# Substitutions in an antibody Fv against a lipoyl domain-containing protein

The target is a lipoyl domain-containing protein from Comamonadaceae.

Target sequence: MRRELLVPKLGLTMAEGTLVEWMVKPGDAFRADQSIFVIESEKAATEIPAEADGTLLEITAELGATLAVGTVIGFWDDGAAGAGATAGAPSPPTSAQPPAPA

Starting Fv, numbered sequentially along each chain: VH: EVQLLESGGGLVQPGGSLRLSCAASGFTSKNGVEGWVRQAPGKGLEWVSSIDSFLGQIYYADSVKGRFTISRDNSKNTLYLQMNSLRAEDTAVYYCAKLGPFFMPSDNNYWGQGTLVTVSS VL: DIQMTQSPSSLSASVGDRVTITCRASQYIGSFLNWYQQKPGKAPKLLIYSASSLGSGVPSRFSGSGSGTDFTLTISSLQPEDFATYYCQQNDDEIWTFGQGTKVEIK

The two are predicted to dock like this:
């Protein structure tokens, strides 16, 4: 399924964080516990691990932006069946194969 | 499939101690928040304690601070609640729960079936 | 501390009725609110996450709305299996605050 990716809350008093780095790019697969982006707060820059295996679909926030906790910064796909499968999924070789549903 | 199973409940006198365990079967990520929620007979749900092992942050309800200690054994995929100086008002069914991190919102929301703790003289 | 106030605390309804339950947070929580259903002797079951997103396997007669401080759970046409207690829960921080619950009973 297509799911939101948000600015995390890294402490009870954190109201905003700065998106300083993406460690994956749109189209990249990632695994559970793999770091996918970096948020800087007043205390430190923190690498943020993925909760699950997935694929980054798009990035909607600029690097260096200071954003409120809970702001959508991108979208990802967890591979579950549902709406929003990408068009043009890679084909296996050769001509006779019917297209898989997205 | 992830499942949570609590154990360690029972009957105890006021002032006594119990240790609750929550064993997870299946693989779970470390990036969610795990915790304990209790429900006194005929009452609503009350948060007790949470642990975020990624951030190293532990939180307690005011009603249990200083008496209860949450901990986790990652090698056993087991969450614990050490309950000391138990009082009658601690009588409840205790649920363990694992909620996904809010920054990757999903319906990954796991609860155990609960374990009954009765504190009675 | 964030406080969650549910309304009403109980209601009686007939099969087929539209049921609305409200939840108010004492401070801004964005969309970080879950709704649960609980039947006697059972653990809570997630219905709605992120204020309005339907949980897996949850019937479409359930819906959630709202953001900020005011939230609503709606059951569009009450079914016999929907007689239960419903809880809202803020998920804006690692402290999980629940509303006091709303018991939905058969009329």

All structures and binding effects described here are computed, not measured.

## Light CDR1

In round 1, light Gly30→Ile is predicted to be highly beneficial for binding. Glycine has no stable contact with the target, and isoleucine only grazes target Val69, too little to explain so large a gain. The variant becomes the template, the best design so far and the basis for further substitutions.

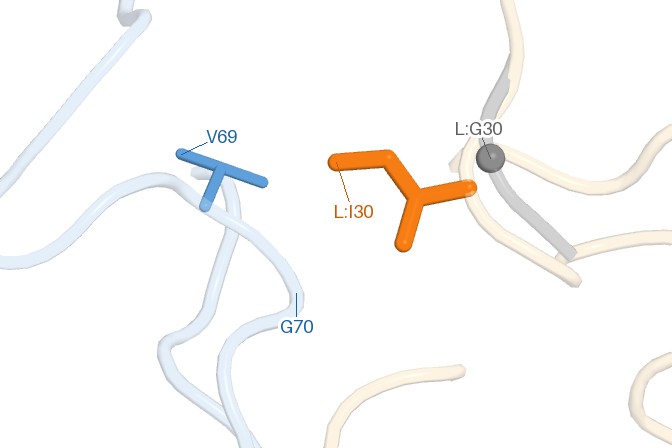
Light Gly30→Ile near target Val69 and Gly70, with the old side chain in gray, the new one in orange and target residues in blue. The close-ups each come from a single predicted structure, whose polar contacts are dashed; a bond that most other predictions lack is treated as absent in the text.

## Heavy CDR3 and the light-chain loops

In round 2, heavy Phe102→Asp is expected to weaken the complex. Phenylalanine lies against target Leu6, Pro8, Lys9 and Val69, whereas aspartate just reaches Leu6, and the binding pose shifts. A carboxylate probably suits this largely nonpolar patch poorly. The template is unchanged.

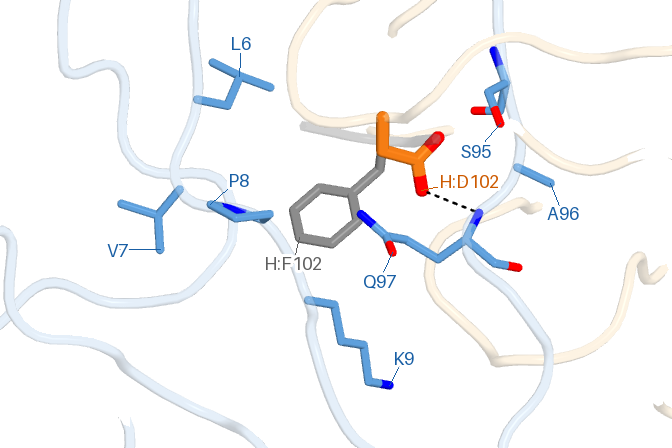
Heavy Phe102→Asp with target Leu6, Val7, Pro8 and Lys9.

With heavy Lys98→Asn/Asp107→Glu in round 3, modelled binding appears greatly diminished, and the pair is dropped. In the template, heavy Lys98 brushes target Glu51 and heavy Asp107 forms a salt bridge with target Arg3. The variant cannot be placed reliably on the target. Glutamate keeps the charge but lengthens the side chain, while asparagine removes a positive charge; either could be responsible.

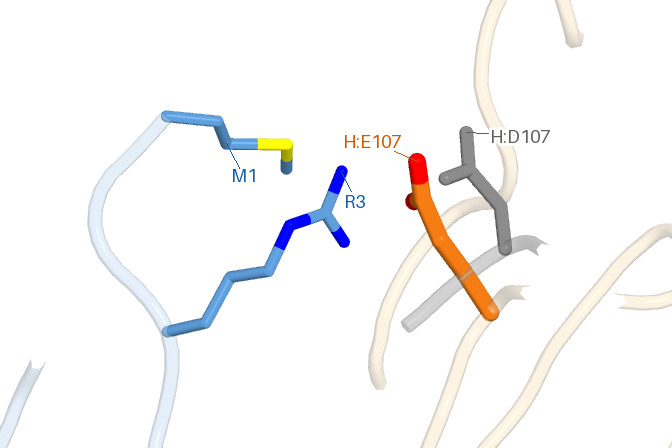
Heavy Asp107→Glu, overlaid on the template's pose, with target Met1 and Arg3.

For predicted binding, heavy Phe103→Ile/light Asp92→Glu in round 4 is very harmful and is discarded. Heavy Phe103 makes a backbone-to-backbone hydrogen bond with target Leu6 and sets its ring against target Leu6, Pro8, Phe37 and Ile48. Light Asp92 forms a salt bridge with target Lys9. The variant has no dependable pose, and the effects of its two substitutions cannot be separated.

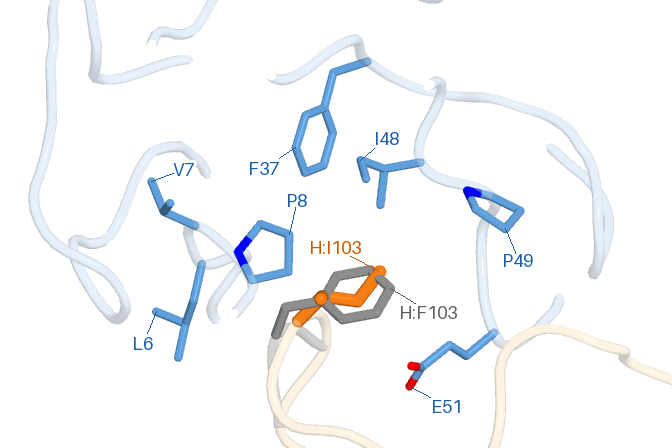
Heavy Phe103→Ile with target Leu6, Pro8, Phe37 and Ile48.

In round 5, heavy Phe103→Asp alone is expected to weaken the complex severely. The pose is again uncertain, and the template stands. A short, charged side chain would be costly to bury among the hydrophobic target residues that surround the ring.

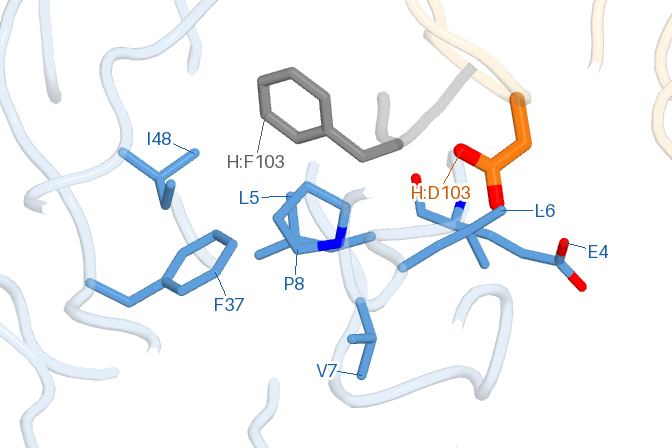
Heavy Phe103→Asp, overlaid on the template's pose, with target Leu6, Pro8, Phe37 and Ile48.

With heavy Phe103→Met in round 6, computed binding appears sharply diminished, so phenylalanine stays. No reliable pose emerges even though methionine is nonpolar and similar in size. This suggests that the pocket needs the flat, rigid shape of a ring as well as hydrophobicity.

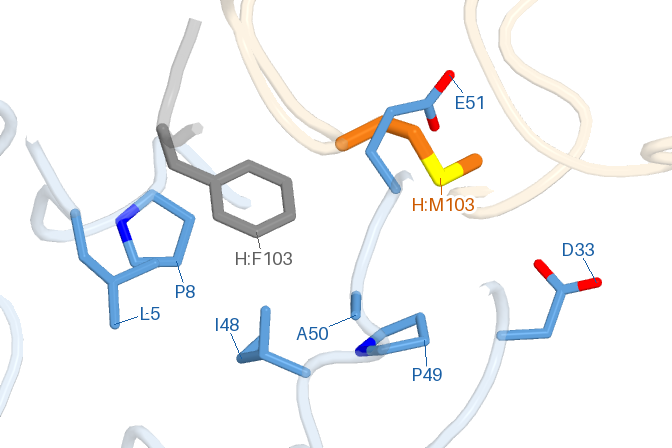
Heavy Phe103→Met, overlaid on the template's pose, with target Pro8, Ile48 and Pro49.

In round 7, heavy Ser106→Gln/light Ile30→Met is predicted to harm binding and is not kept. Glutamine retains serine's packing against target Arg3 and adds target Trp76, while methionine skims target Gly70 as well as Val69. Contact with target Leu12 passes from light Glu94 to light Asp93. These contacts do not explain the loss, although ordering two longer, flexible side chains may carry a cost.

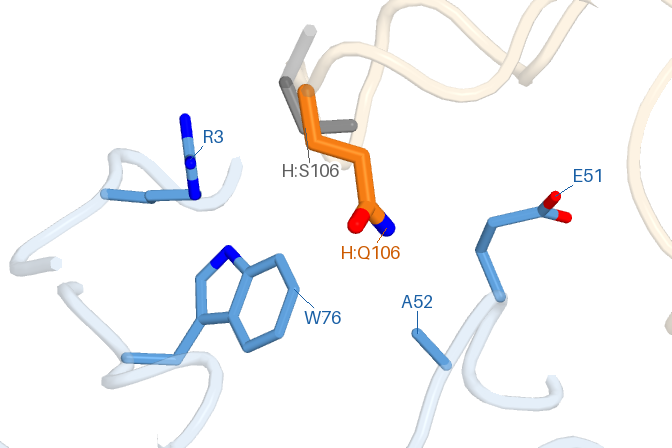
Heavy Ser106→Gln with target Arg3, Glu51 and Trp76.

In round 8, heavy Phe103→Tyr is expected to strengthen the complex. Tyrosine keeps the backbone hydrogen bond with target Leu6 and the packing against target Leu6, Pro8 and Ile48. It trades contact with target Phe37 for Pro49 and hydrogen bonds to the Pro49 backbone. Elsewhere, heavy Asn108 gains packing and a hydrogen bond with target Glu51, and light Glu94 leaves target Leu12. The likely advantage is that the ring is preserved while its new hydroxyl finds a backbone partner. Heavy Tyr103 enters the template.

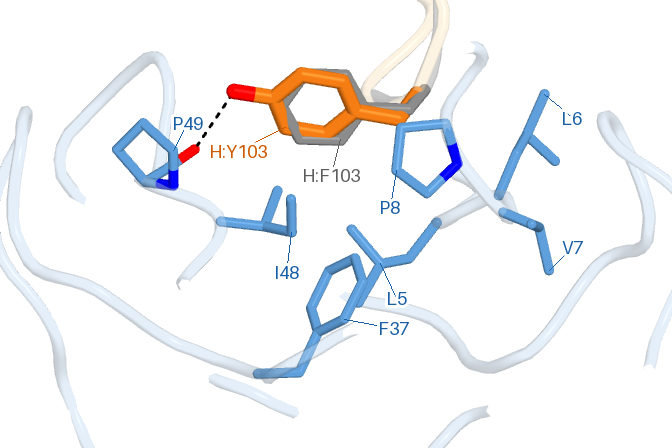
Heavy Phe103→Tyr with target Leu6, Pro8, Phe37, Ile48 and Pro49.

With heavy Phe102→Asp on this template in round 9, modelled binding appears diminished, and phenylalanine is retained. Packing against target Leu6, Pro8, Val69 and Gly70 gives way to glancing contact with Leu6, Pro8 and Lys9. No salt bridge forms with that lysine, so the charge seems to go uncompensated.

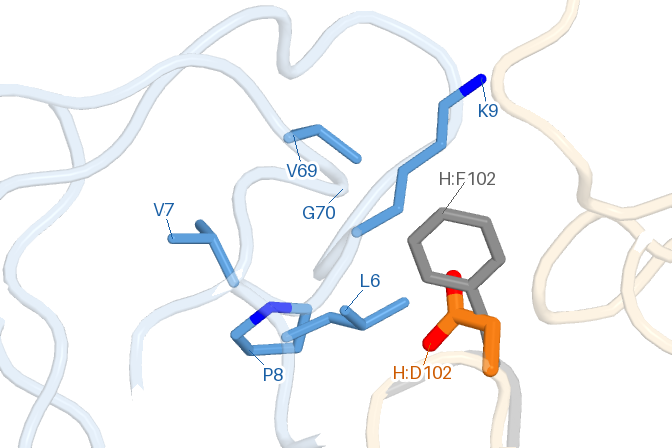
Heavy Phe102→Asp with target Leu6, Pro8, Lys9, Val69 and Gly70.

## Heavy and light CDR1

For computed binding, heavy Asn31→Asp/light Ile30→Arg in round 10 is harmful, and neither substitution is adopted. Heavy Asn31 hydrogen bonds to target Asp33 and the backbone of target Ala50. Aspartate still rests against target Pro49 and now bonds to the backbone of target Glu51, but it brings a negative charge close to the acidic Asp33 and Glu51. Light Arg30 keeps the packing against target Val69 and adds a hydrogen bond to its backbone. Charge repulsion is a plausible cause, though the arginine may also contribute.

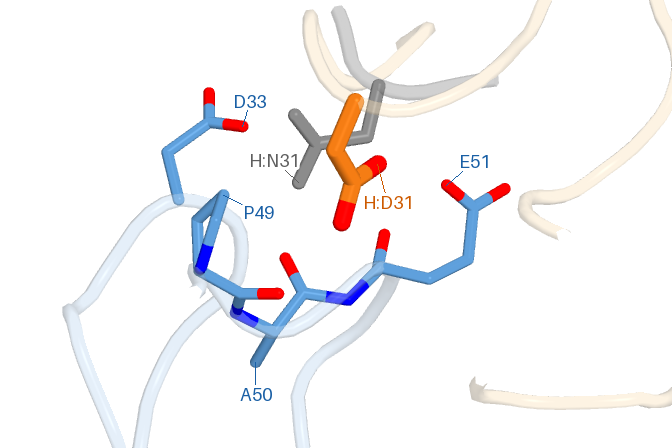
Heavy Asn31→Asp with target Asp33, Pro49, Ala50 and Glu51.

## Heavy and light CDR3

In round 11, light Asp93→Ser is expected to leave the strength of the complex about the same. Both side chains make only marginal contact with target Lys9, suggesting that the charge here contributes little. The template keeps aspartate.

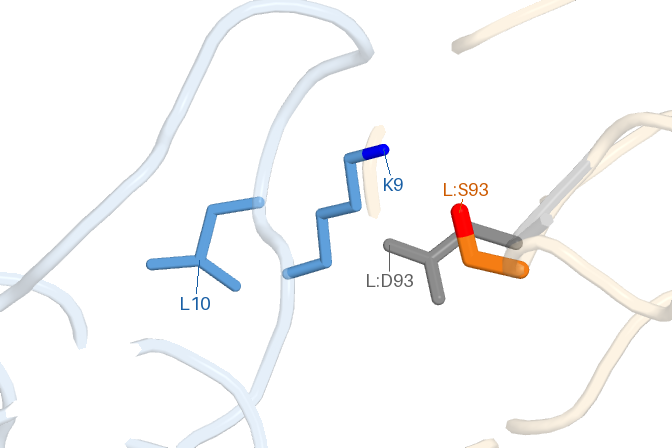
Light Asp93→Ser with target Lys9 and Leu10.

With heavy Ser106→Pro in round 12, predicted binding appears greatly diminished, so serine stays. Packing against target Arg3 fades to a faint touch, and the neighboring heavy Pro105 loses its hold on target Leu6. A second consecutive proline probably restricts the backbone enough to distort the loop.

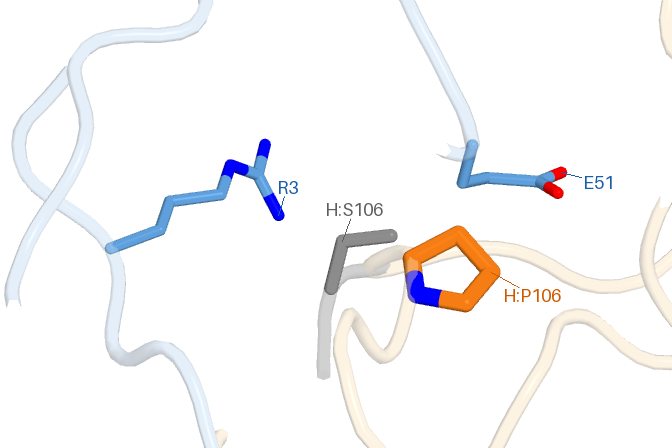
Heavy Ser106→Pro with target Arg3 and Glu51.

In round 13, heavy Tyr103→Val is predicted to be very harmful to binding and is rejected. The variant has no trustworthy pose. Valine lacks the hydroxyl that reaches target Pro49 and is probably too short to span target Leu6, Pro8 and Ile48, consistent with a need for an aromatic ring.

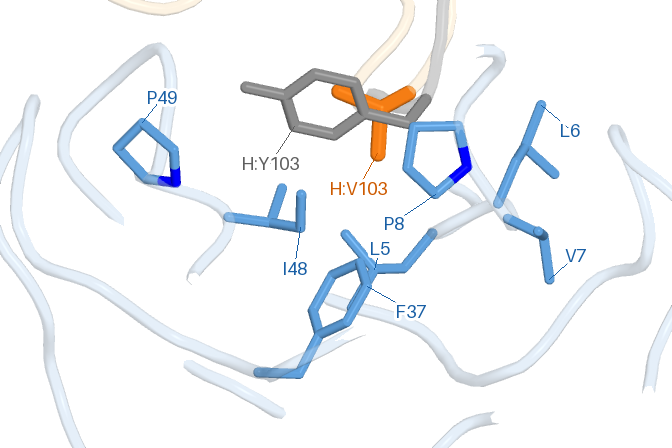
Heavy Tyr103→Val with target Leu6, Pro8, Ile48 and Pro49.

In round 14, heavy Phe102→Asp/Asn108→Ser is expected to weaken the complex, and the template stands. Aspartate exchanges the ring's nonpolar contacts for a hydrogen bond to the backbone of target Lys9. Serine loses asparagine's hydrogen bond and packing with target Glu51. Since the aspartate is unfavorable by itself, serine's share of the loss is unclear.

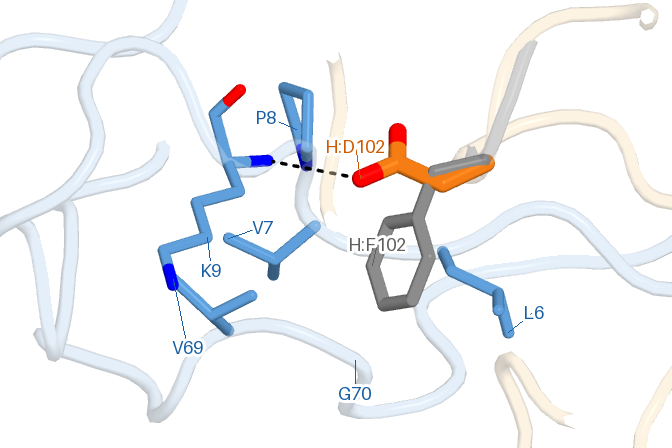
Heavy Phe102→Asp with target Leu6, Pro8, Lys9 and Val69.

With heavy Phe102→Tyr in round 15, modelled binding appears diminished, and the variant is set aside. Tyrosine keeps target Pro8 and Val69, leans against target Lys9 and hydrogen bonds to its backbone, but gives up target Leu6 and Gly70. Heavy Asn108 also loses its packing with target Glu51. As with aspartate, a polar group seems unwelcome here even when it finds a partner.

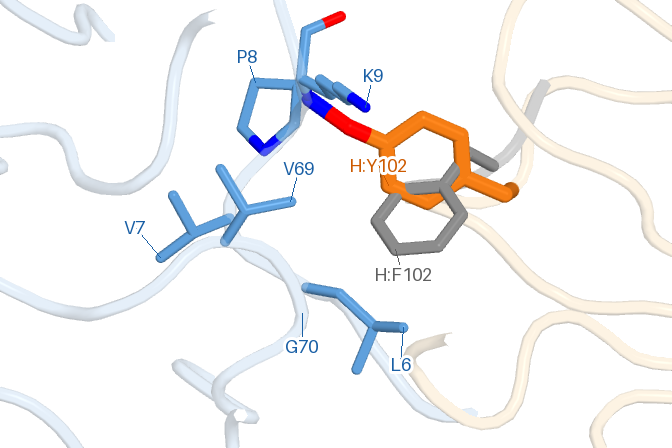
Heavy Phe102→Tyr with target Leu6, Pro8, Lys9, Val69 and Gly70.

For predicted binding, heavy Phe102→Leu/light Asp93→Leu in round 16 is beneficial, and both are carried forward. Heavy Leu102 stays nonpolar but retains only a slight contact with target Leu6. Light Leu93 settles against target Lys9, Gly11 and Leu12, where aspartate only grazed Lys9. This new packing may outweigh the loss of the ring, but neither substitution is tested alone.

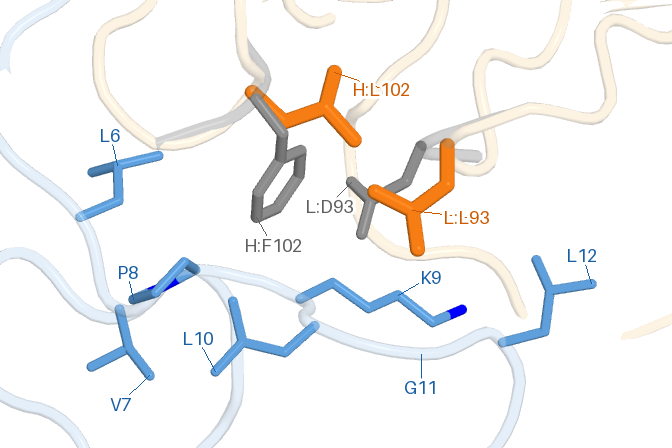
Heavy Phe102→Leu/light Asp93→Leu with target Leu6 through Leu12.

## The complete interface

The best design overall comes from round 16 and carries heavy Phe102→Leu/Phe103→Tyr and light Gly30→Ile/Asp93→Leu. Its interface is modelled with confidence, and it is predicted to bind far better than the starting Fv.

Final sequence: VH: EVQLLESGGGLVQPGGSLRLSCAASGFTSKNGVEGWVRQAPGKGLEWVSSIDSFLGQIYYADSVKGRFTISRDNSKNTLYLQMNSLRAEDTAVYYCAKLGPLYMPSDNNYWGQGTLVTVSS VL: DIQMTQSPSSLSASVGDRVTITCRASQYIISFLNWYQQKPGKAPKLLIYSASSLGSGVPSRFSGSGSGTDFTLTISSLQPEDFATYYCQQNDLEIWTFGQGTKVEIK

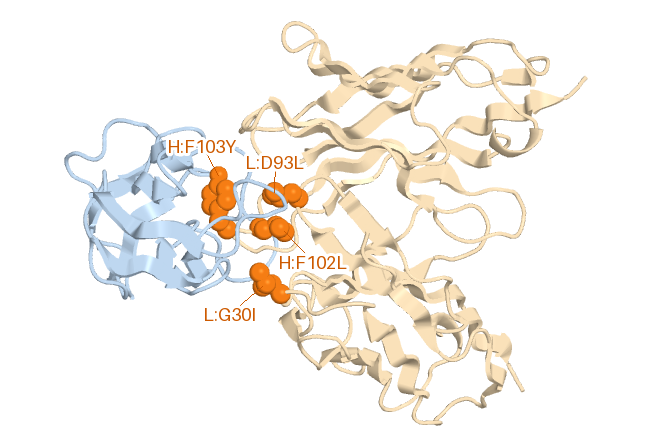
The final complex, with the target in pale blue, the Fv in pale orange and side chains that differ from the start as orange spheres.

The predictions favor an interface centered on heavy CDR3. Heavy position 103 calls for an aromatic ring against target Leu6, Pro8 and Ile48, preferably tyrosine, which also bonds to the backbone of target Pro49. Heavy Met104, never varied, lies against a largely hydrophobic surface that includes target Leu5, Phe30, Ile36 and Trp76. Around this core, nonpolar side chains are favored: isoleucine at light 30, beside target Val69, and leucines at heavy 102 and light 93, supported only as a pair.

Polar contacts complete the modelled interface. The neutral heavy Ser29 and Asn31 hydrogen bond to the acidic patch formed by target Asp33 and Glu51, and light Asp92 pairs with target Lys9.

The predictions disfavor nonaromatic residues at heavy 103, aspartate or tyrosine at heavy 102, and proline at heavy 106. Paired substitutions argue more tentatively against a negative charge at heavy 31 and against altering heavy Lys98 and Asp107 together.